# Residue replacements in a minibinder against a SnoaL-like domain-containing protein

The target was a SnoaL-like domain-containing protein from Ktedonobacteraceae.

Target sequence: MSKEQSEQLVKRFFEDVFSKGDRAVANEILASDFAFYGPPDGIRGAEGFLGFSSEIRSALNVQFKIEVIIADDEKVAAYAIMSGVHQRDFHDIPASGVRFALPRIDNFVIYDGQIHEVRTTFDHRVLLAQLGSPEEDADDHLTHVAARSQRA

Starting binder sequence: MEEEEKKEFNENIEDRFKRALELVKALVGDDELTEEKIIEVVRKYRDKFIKLVPEFFKDGDEDDFEFFIEKVLSFHKR

Modelled complex:
């Protein structure tokens, strides 16, 4: 598989599937045995990923700027900046209008023109800490996830 | 505009060297992460790693790249 083909699949994954939730693109580029490993783990198939990512997409209006893609045979590693704006309630954190930008590295297994696996180093707990306490918890963001502020 | 760029560019140089190591790890896996393998990957994908930390390669000479490799290795514990 050419470097350009791998790069195109990674771009479409971030832009069309992750940011836009495009089901047709997801079904085209994600293999039937597709698996996504985060945390959280155990996300399978195009439907599983679209479901998992739907709140991230709608609440955060996420965008991705790919900085580097390294491809070696079927393995692809990508470094991207994930950014967005906290425009809706997210994991029970009330919409804050906070703009964020966080790095992520994703490992892809790509063959036969489709993505079969994505594994991310992205820790969404860092994002939640920045949204919940953008100033104080920059270094202490780890354990508040389950105690999300449910404001009725 | 500068506030948005500063937010998007919130990593210092040290963090970017750590990202370089993480990128190698993502590509080859933890089981094969030796000093020799790190050097091999960084050299093989030299042009990509230069783009990862462009401000570190002001003159783009060979000494900058060898120093980059040394910095990446310094974050490989043990």
């Amino acid at each position: 598989m050419s470097k350009e083909q791998s790069e195109q699949l990674v771009k479409r994954f971030f832009e069309d599937v992750f940011s836009k939730g495009d089901r047709a693109v997801a079904n085209e580029i994600l293999a039937s045995d597709f698996a996504f490993y985060g945390p959280p783990d155990g996300i399978r198939g195009a439907e599983g990923f679209l479901g998992f990512s739907s709140e991230i997409r709608s609440a955060l209006n996420v965008q991705f700027k790919i900085e580097v893609i390294i491809a070696d045979d079927e393995k692809v590693a990508a470094y991207a900046i994930m950014s967005g704006v906290h425009q809706r309630d997210f994991h029970d954190i009330p919409a804050s209008g906070v703009r964020f930008a966080l790095p992520r590295i994703d490992n892809f297994v790509i063959y036969d023109g489709q993505i079969h696996e994505v594994r991310t180093t992205f820790d969404h707990r860092v994002l939640l800490a920045q949204l919940g306490s953008p100033e104080e918890d920059a270094d202490d963001h780890l354990t508040h996830v389950a105690a999300r502020s449910q404001r009725a | 505009m500068e506030e948005e760029e500063k937010k998007e560019f919130n990593e210092n140089i040290e963090d970017r060297f750590k990202r370089a190591l993480e990128l190698v790890k993502a590509l080859v896996g933890d089981d094969e992460l030796t000093e020799e393998k790190i050097i091999e990957v960084v050299r093989k994908y030299r042009d990509k790693f230069i783009k990862l930390v462009p401000e570190f390669f002001k003159d783009g000479d060979e000494d900058d790249f060898e120093f980059f490799i040394e910095k990446v290795l310094s974050f490989h514990k043990r």

All structures and effects on binding came from computation rather than experiment.

## Round 1: Leu23Tyr

Leu23, in the binder's first helix, lay against target Val68, Ile70, Ala77 and Ala78. Its replacement with tyrosine was predicted to be severely damaging, and the starting sequence remained the working design. No reliable binding pose emerged, suggesting that this nonpolar patch could not accommodate a larger ring with a polar tip.

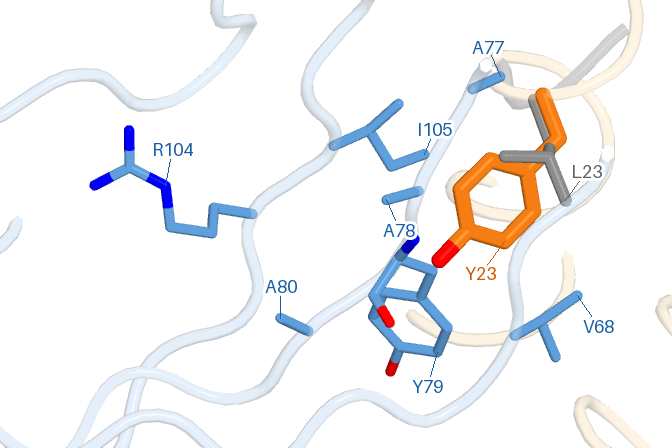
Leu23Tyr, overlaid on the earlier pose, with the old side chain gray, the new one orange and target residues, including Val68, Ala77 and Tyr79, blue. Only one of the repeated predictions is pictured each time, with dashes for its possible hydrogen bonds; a bond that most other predictions lack is treated as absent in the text.

## Round 2: Glu22Lys/Tyr45Leu

Binder Glu22, in the first helix, touched target Ile105. Tyr45, in the second, rested on target Ile70, Ala71 and Asp72, hydrogen-bonding to Asp72 and the Ala71 backbone. With lysine and leucine in their places, predicted affinity fell steeply, and the pair was discarded. The binder could not be placed with confidence. Leucine's side chain cannot form those hydrogen bonds, but the charge reversal at position 22 may also have contributed.

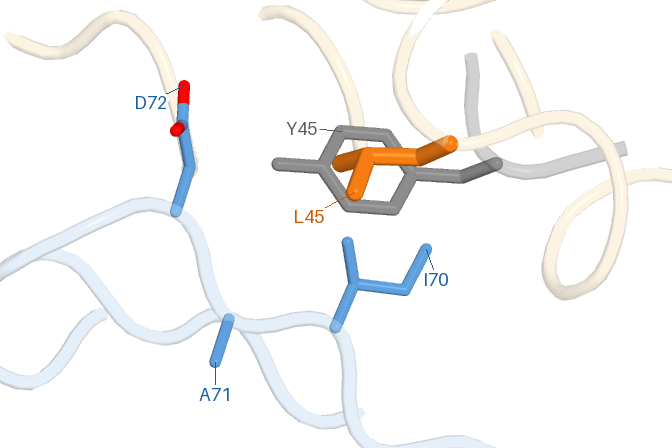
Tyr45Leu beside target Ile70, Ala71 and Asp72.

## Round 3: Leu23Trp

Tryptophan replaced binder Leu23 over target Val68, Ile70, Ala77 and Ala78. This was predicted to be highly damaging, so leucine stayed. As with tyrosine, no dependable pose was found, which pointed to limited room for a bulky aromatic group against these target strands.

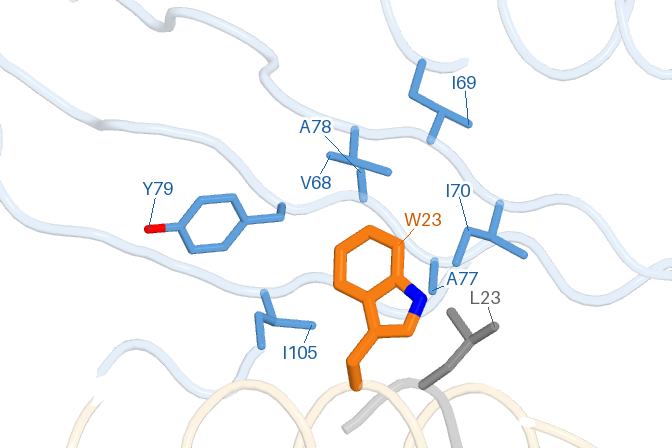
Leu23Trp among target residues including Val68, Ile70, Ala77 and Tyr79.

## Round 4: Val28Leu/Tyr45Lys

Val28, in the binder's first helix, only grazed target Lys75, while binder Tyr45 engaged target Ile70, Ala71 and Asp72. The change to leucine and lysine was predicted to be tolerated, but offered no gain and was not kept.

Binder Lys45 preserved the hydrogen bond to the target's Ala71 backbone and formed a salt bridge with Asp72. Binder Leu28 made a backbone hydrogen bond with target Lys75. An aromatic ring at position 45 therefore appeared dispensable, at least in this pairing.

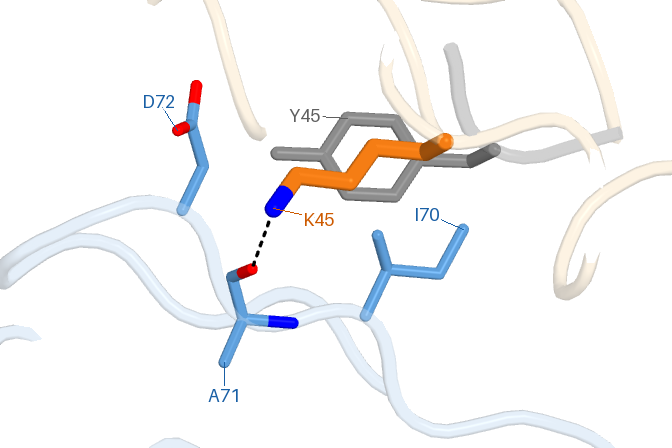
Tyr45Lys with target Ile70, Ala71 and Asp72.

## Round 5: Leu27Ile/Tyr45Asn

Isoleucine replaced Leu27, a first-helix residue contacting target Ile70, Asp72, Lys75 and Ala77, and asparagine replaced binder Tyr45 beside target Ile70, Ala71 and Asp72. Predicted affinity rose, and this variant became the working design.

Binder Ile27 kept leucine's contacts, reached target Val76 and gained a backbone hydrogen bond with Lys75. Binder Asn45 still touched target Ile70 and bonded to the Ala71 backbone, but no longer met Asp72. Binder Lys48 lost its bond to the target's Ile69 backbone. Isoleucine's branching may have fitted the strand better, although neither replacement was tested alone.

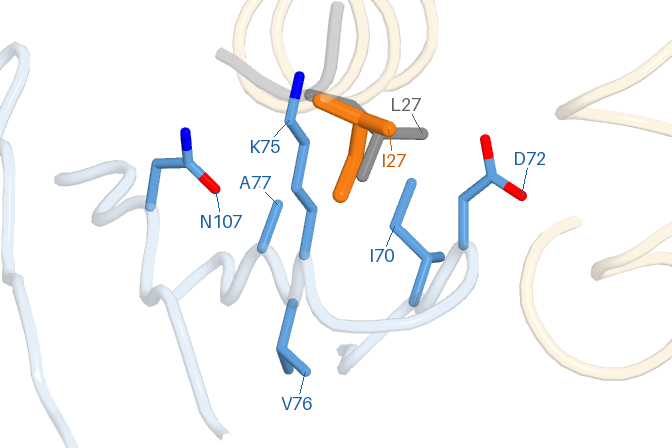
Leu27Ile against target Ile70, Asp72, Lys75, Val76, Ala77 and Asn107.

## Round 6: Glu11Trp/Glu22Ile

Glu11, in a binder loop, hydrogen-bonded to target Tyr79, and binder Glu22 leaned on target Ile105. Introducing tryptophan and isoleucine caused a large fall in predicted affinity, and neither was retained.

Ile22 still met target Ile105, but Trp11 found no lasting partner. The pose shifted, and binder Phe9 came away from target Ile81 and Pro103. Losing the hydrogen bond may have released the loop, though an effect of Ile22 could not be excluded.

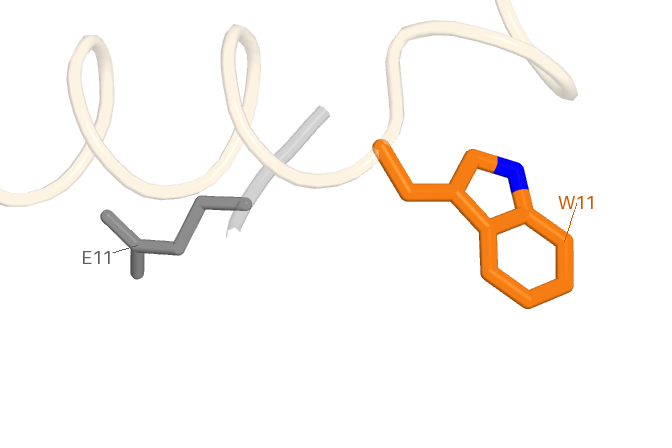
Glu11Trp, with the earlier binder overlaid on the new pose and no target residue near enough to draw.

## Round 7: Glu4Ser/Leu23Ala

Binder loop residue Glu4 had no persistent target contact, whereas Leu23 now sat among target Ile70, Ala77, Ala78, Tyr79 and Ile105. Shortening them to serine and alanine was predicted to be strongly damaging, and the working design stood.

The variant had no convincing pose. Alanine was the likelier cause, since it would leave the nonpolar patch underfilled. Together with the aromatic replacements, this suggested a narrow size preference at position 23.

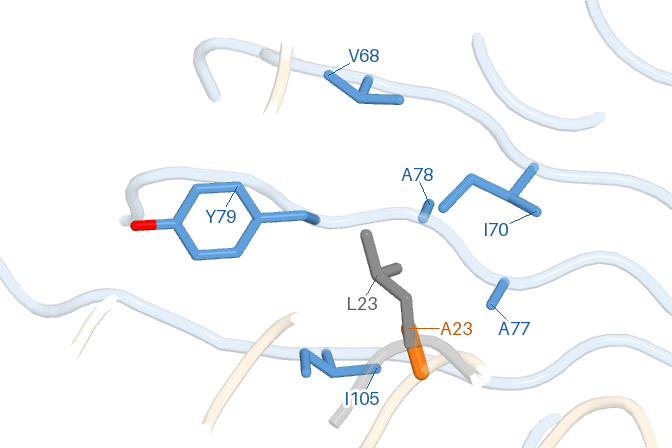
Leu23Ala facing target Val68, Ile70, Ala77, Ala78, Tyr79 and Ile105.

## Round 8: Lys51Tyr

Lys51, in the binder's second helix, made only glancing contact with target Glu67. Tyrosine left predicted affinity essentially unchanged and was not adopted. The ring brushed target Glu67 and Val68; elsewhere, binder Leu23 gained contact with target Val68, and binder Lys48 lost target Ile70. Position 51 was probably too peripheral for the ring to bury much surface.

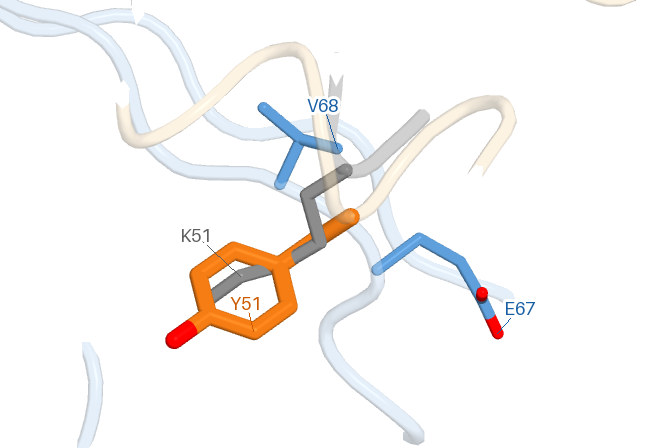
Lys51Tyr near target Glu67 and Val68.

## Round 9: Glu5Asp/Lys44Tyr

Binder loop residue Glu5 skimmed target Arg99. Lys44, in the second helix, formed a salt bridge with target Asp72 and a backbone hydrogen bond with target Lys3. Aspartate and tyrosine at these positions were predicted to be tolerated, without displacing the working design.

Asp5 remained marginal, while Tyr44 exchanged both polar interactions for packing against target Ala71. That packing may have compensated, or the original interactions may have contributed little.

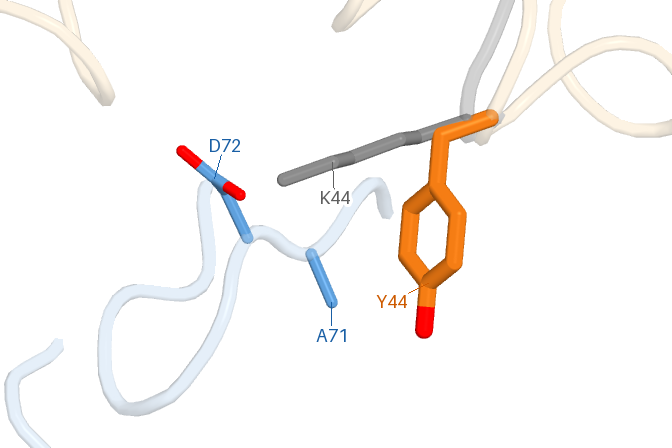
Lys44Tyr alongside target Ala71 and Asp72.

## Round 10: Glu8Ala

Alanine replaced Glu8, a binder loop residue in faint contact with target Ala101. Predicted affinity fell, so glutamate was retained. Ala8 touched the same residue just as lightly, and the contacts did not explain the decline.

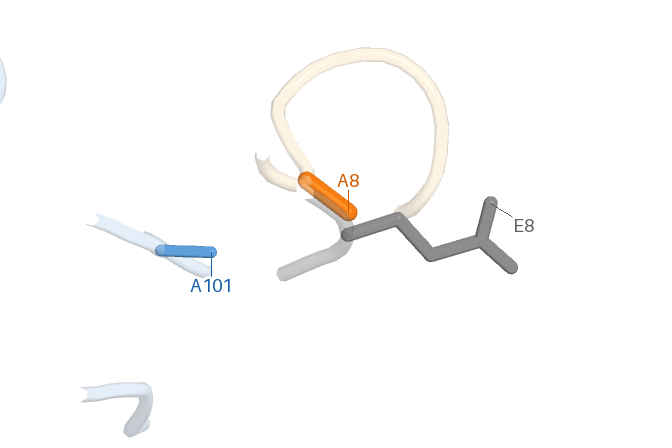
Glu8Ala near target Ala101, with the earlier binder overlaid on the new pose.

## Round 11: Lys48Phe

In the binder's second helix, Lys48 formed a salt bridge with target Glu7 and lay along target Ile69 and Ile70. Phenylalanine here was predicted to be very damaging and was set aside.

The ring packed against target Lys3, Ile69 and Ile70, but the salt bridge disappeared, as did the contact between binder Glu22 and target Ile105. Binder Leu23 and Asn45 gained packing on target Val68 and Ala71, respectively. Extra packing apparently could not substitute for lysine's combination of a flexible hydrocarbon chain and a positive tip.

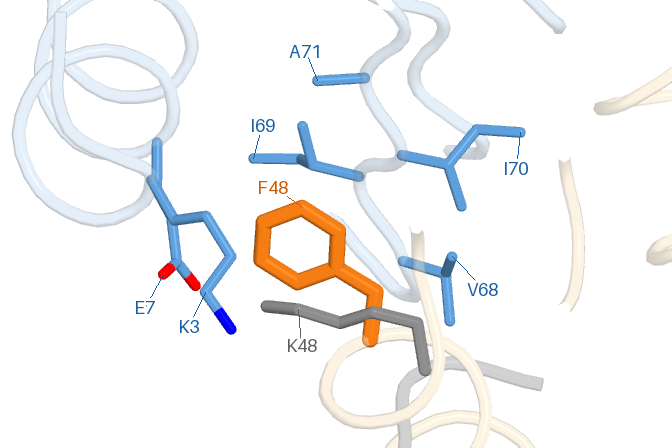
Lys48Phe among target residues including Lys3, Glu7, Ile69 and Ile70.

## Round 12: Glu22Trp/Asn45Met

Binder Glu22 contacted target Ile105, and binder Asn45 touched target Ile70 while hydrogen-bonding to the Ala71 backbone. When they became tryptophan and methionine, predicted affinity fell sharply, and both were dropped.

No trustworthy pose remained. Like leucine earlier, methionine lacked a side-chain donor for the backbone bond. Both nonpolar replacements at position 45 had come with a change to Glu22, however, so the cause stayed ambiguous.

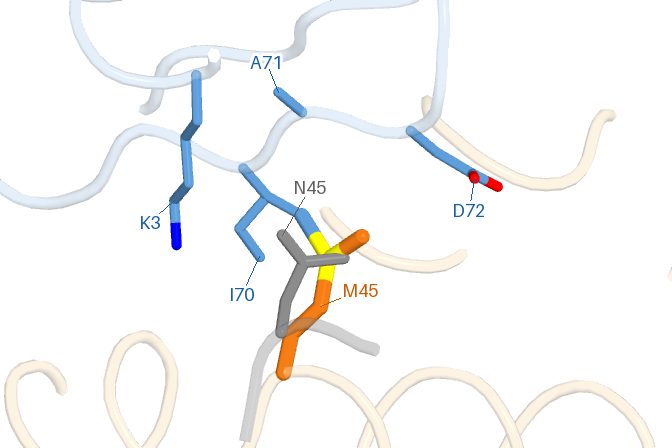
Asn45Met with target Lys3, Ile70, Ala71 and Asp72.

## Round 13: Lys7Phe/Glu8Asp

Phenylalanine and aspartate replaced binder loop residues Lys7, which had no stable contact in the working design, and Glu8, which brushed target Ala101. The pair was predicted to be tolerated but was not carried forward. Phe7 settled against target Lys65 and Ser83, while Asp8 had no consistent partner. The new packing seemed either to add little or to be offset by the neighboring change.

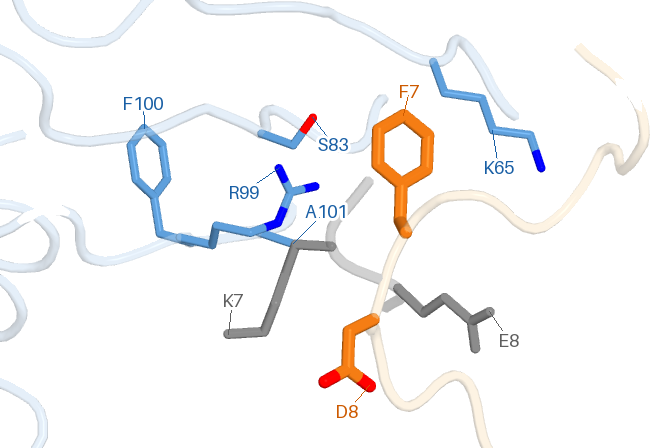
Lys7Phe/Glu8Asp with target Lys65, Ser83, Arg99, Phe100 and Ala101.

## Round 14: Val24Phe/Val41Lys

Binder Val24, in the first helix, lightly touched target Ile70, and binder Val41, in the second, just reached target Ile70 and Asp72. Replacing them with phenylalanine and lysine was predicted to be severely damaging, so both valines stayed.

The complex had no well-defined pose. The slight original contacts did not account for this; added bulk or charge may have disturbed packing between the binder's own helices.

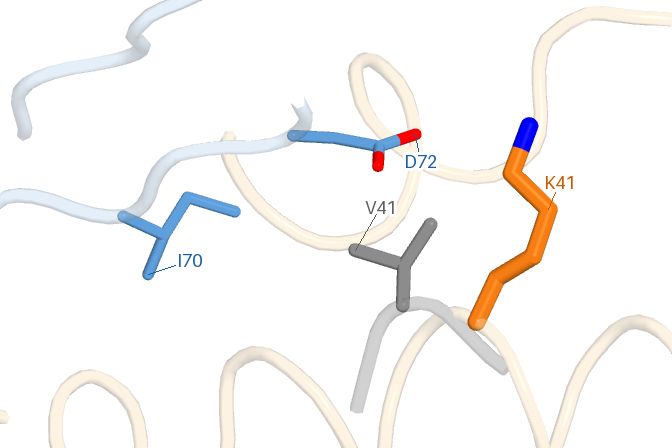
Val41Lys near target Ile70 and Asp72, with the variant overlaid on the earlier pose.

## Round 15: Glu4Asp/Ile27Met

Binder Glu4 lacked a steady partner, while Ile27 contacted target Ile70, Asp72, Lys75, Val76 and Ala77. Predicted affinity held about level with aspartate and methionine, and the working design was unchanged.

Met27 kept those contacts and the backbone bond with target Lys75, and added Ala71; binder Asp4 grazed target Arg99. Backbone hydrogen bonds appeared between binder Val28 and target Lys75 and between binder Lys48 and target Ile69, while binder Asn45 lost its bond to target Ala71. These changes may have balanced, and the Asn45 bond did not appear indispensable.

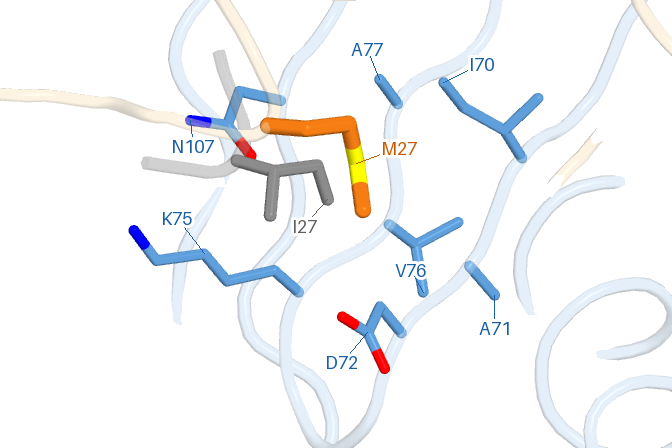
Ile27Met against target residues including Ile70, Ala71, Lys75 and Ala77.

## Round 16: Arg19Glu

Arg19, in the binder's first helix, lay across target Tyr79 and Pro103. Reversing its charge with glutamate was predicted to be damaging, and arginine was kept.

Glu19 touched and hydrogen-bonded to target Tyr79 but did not reach Pro103. Binder Glu11 lost its own bond to that tyrosine, and binder Phe9 left target Ile81 and Pro103. The new carboxylate may have competed with or repelled Glu11, unsettling the loop.

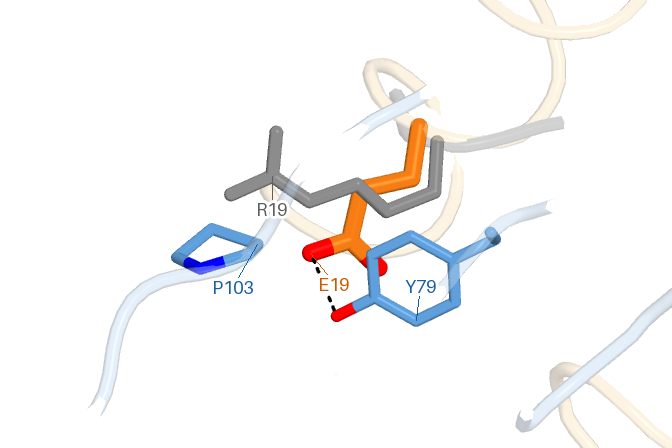
Arg19Glu beside target Tyr79 and Pro103.

## Round 17: Phe9Ile/Glu11Phe

In the binder loop, Phe9 rested on target Ile81 and Pro103, and Glu11 hydrogen-bonded to target Tyr79. Predicted affinity fell when they became isoleucine and phenylalanine, and the pair was rejected. Neither new residue held a target contact. The loop probably depended on the original ring, the hydrogen bond or both.

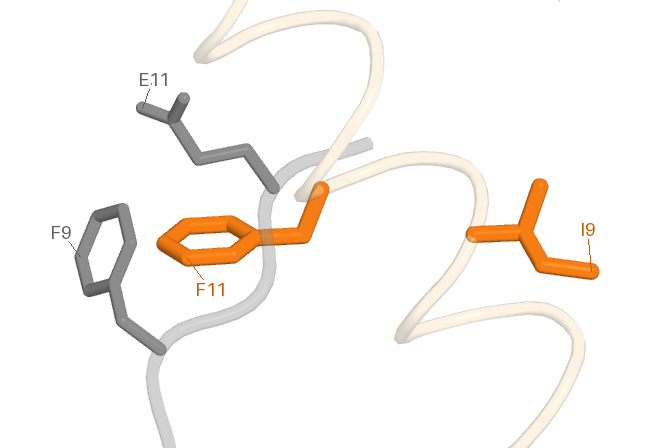
Phe9Ile/Glu11Phe, with the earlier binder overlaid on the new pose and no target residue within drawing range.

## Round 18: Leu52Phe

Leu52, in the binder's second helix, packed against target Val68 and Tyr79. Its replacement with phenylalanine was predicted to be advantageous and entered the working design.

Phe52 kept both contacts and extended to target Glu67. Target Tyr79 also gained packing from binder Glu11 and a hydrogen bond from binder Arg19, although binder Ile27 lost target Asp72 and binder Lys48 lost target Ile70. The broader ring probably covered the strand surface more fully and helped organize the contacts around the tyrosine.

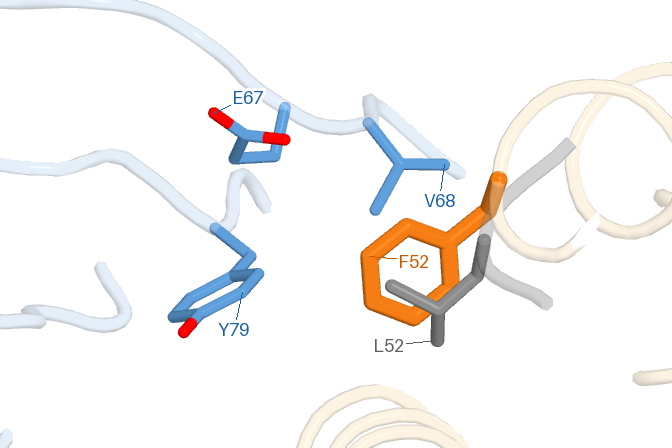
Leu52Phe against target Glu67, Val68 and Tyr79.

## Leu27Ile/Tyr45Asn/Leu52Phe

The best design overall combined the replacements from rounds 5 and 18. Its predicted affinity was far above that of the starting binder, and its interface was modelled with confidence.

Final binder sequence: MEEEEKKEFNENIEDRFKRALELVKAIVGDDELTEEKIIEVVRKNRDKFIKFVPEFFKDGDEDDFEFFIEKVLSFHKR

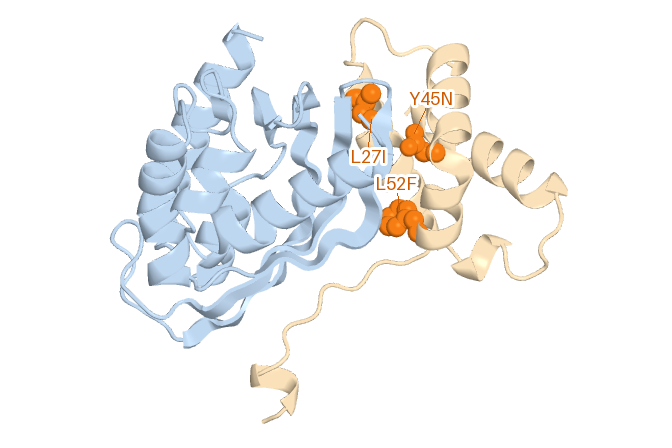
The whole final complex, with the target pale blue, the binder pale orange and the side chains of Leu27Ile/Tyr45Asn/Leu52Phe as orange spheres.

## What the predictions favored

The predictions favored closely fitted nonpolar side chains over the target's strands. Binder position 23 suited leucine, facing target Ile70, Ala77, Ala78, Tyr79 and Ile105. Position 27 accepted isoleucine or methionine beside target Lys75 to Ala77. Phenylalanine at position 52, over target Glu67, Val68 and Tyr79, gave the only gain traceable to a single replacement.

Around this core, the preferred designs held target Tyr79 with binder Glu11 and Arg19, and covered target Ile81 and Pro103 with binder Phe9. They paired binder Lys48 with target Glu7 and placed a hydrogen-bond donor, such as binder Asn45, near the target's Ala71 backbone. Binder positions 7, 44 and 51 accepted aromatic residues without predicted benefit.

The predictions argued against large aromatics at binder position 23, glutamate at 19, phenylalanine at 48 and, for unclear reasons, alanine at 8. Paired replacements gave less certain warnings against shrinking binder Leu23, making positions 11 or 45 nonpolar, replacing Phe9 or Glu22, and adding bulk or charge at Val24 and Val41.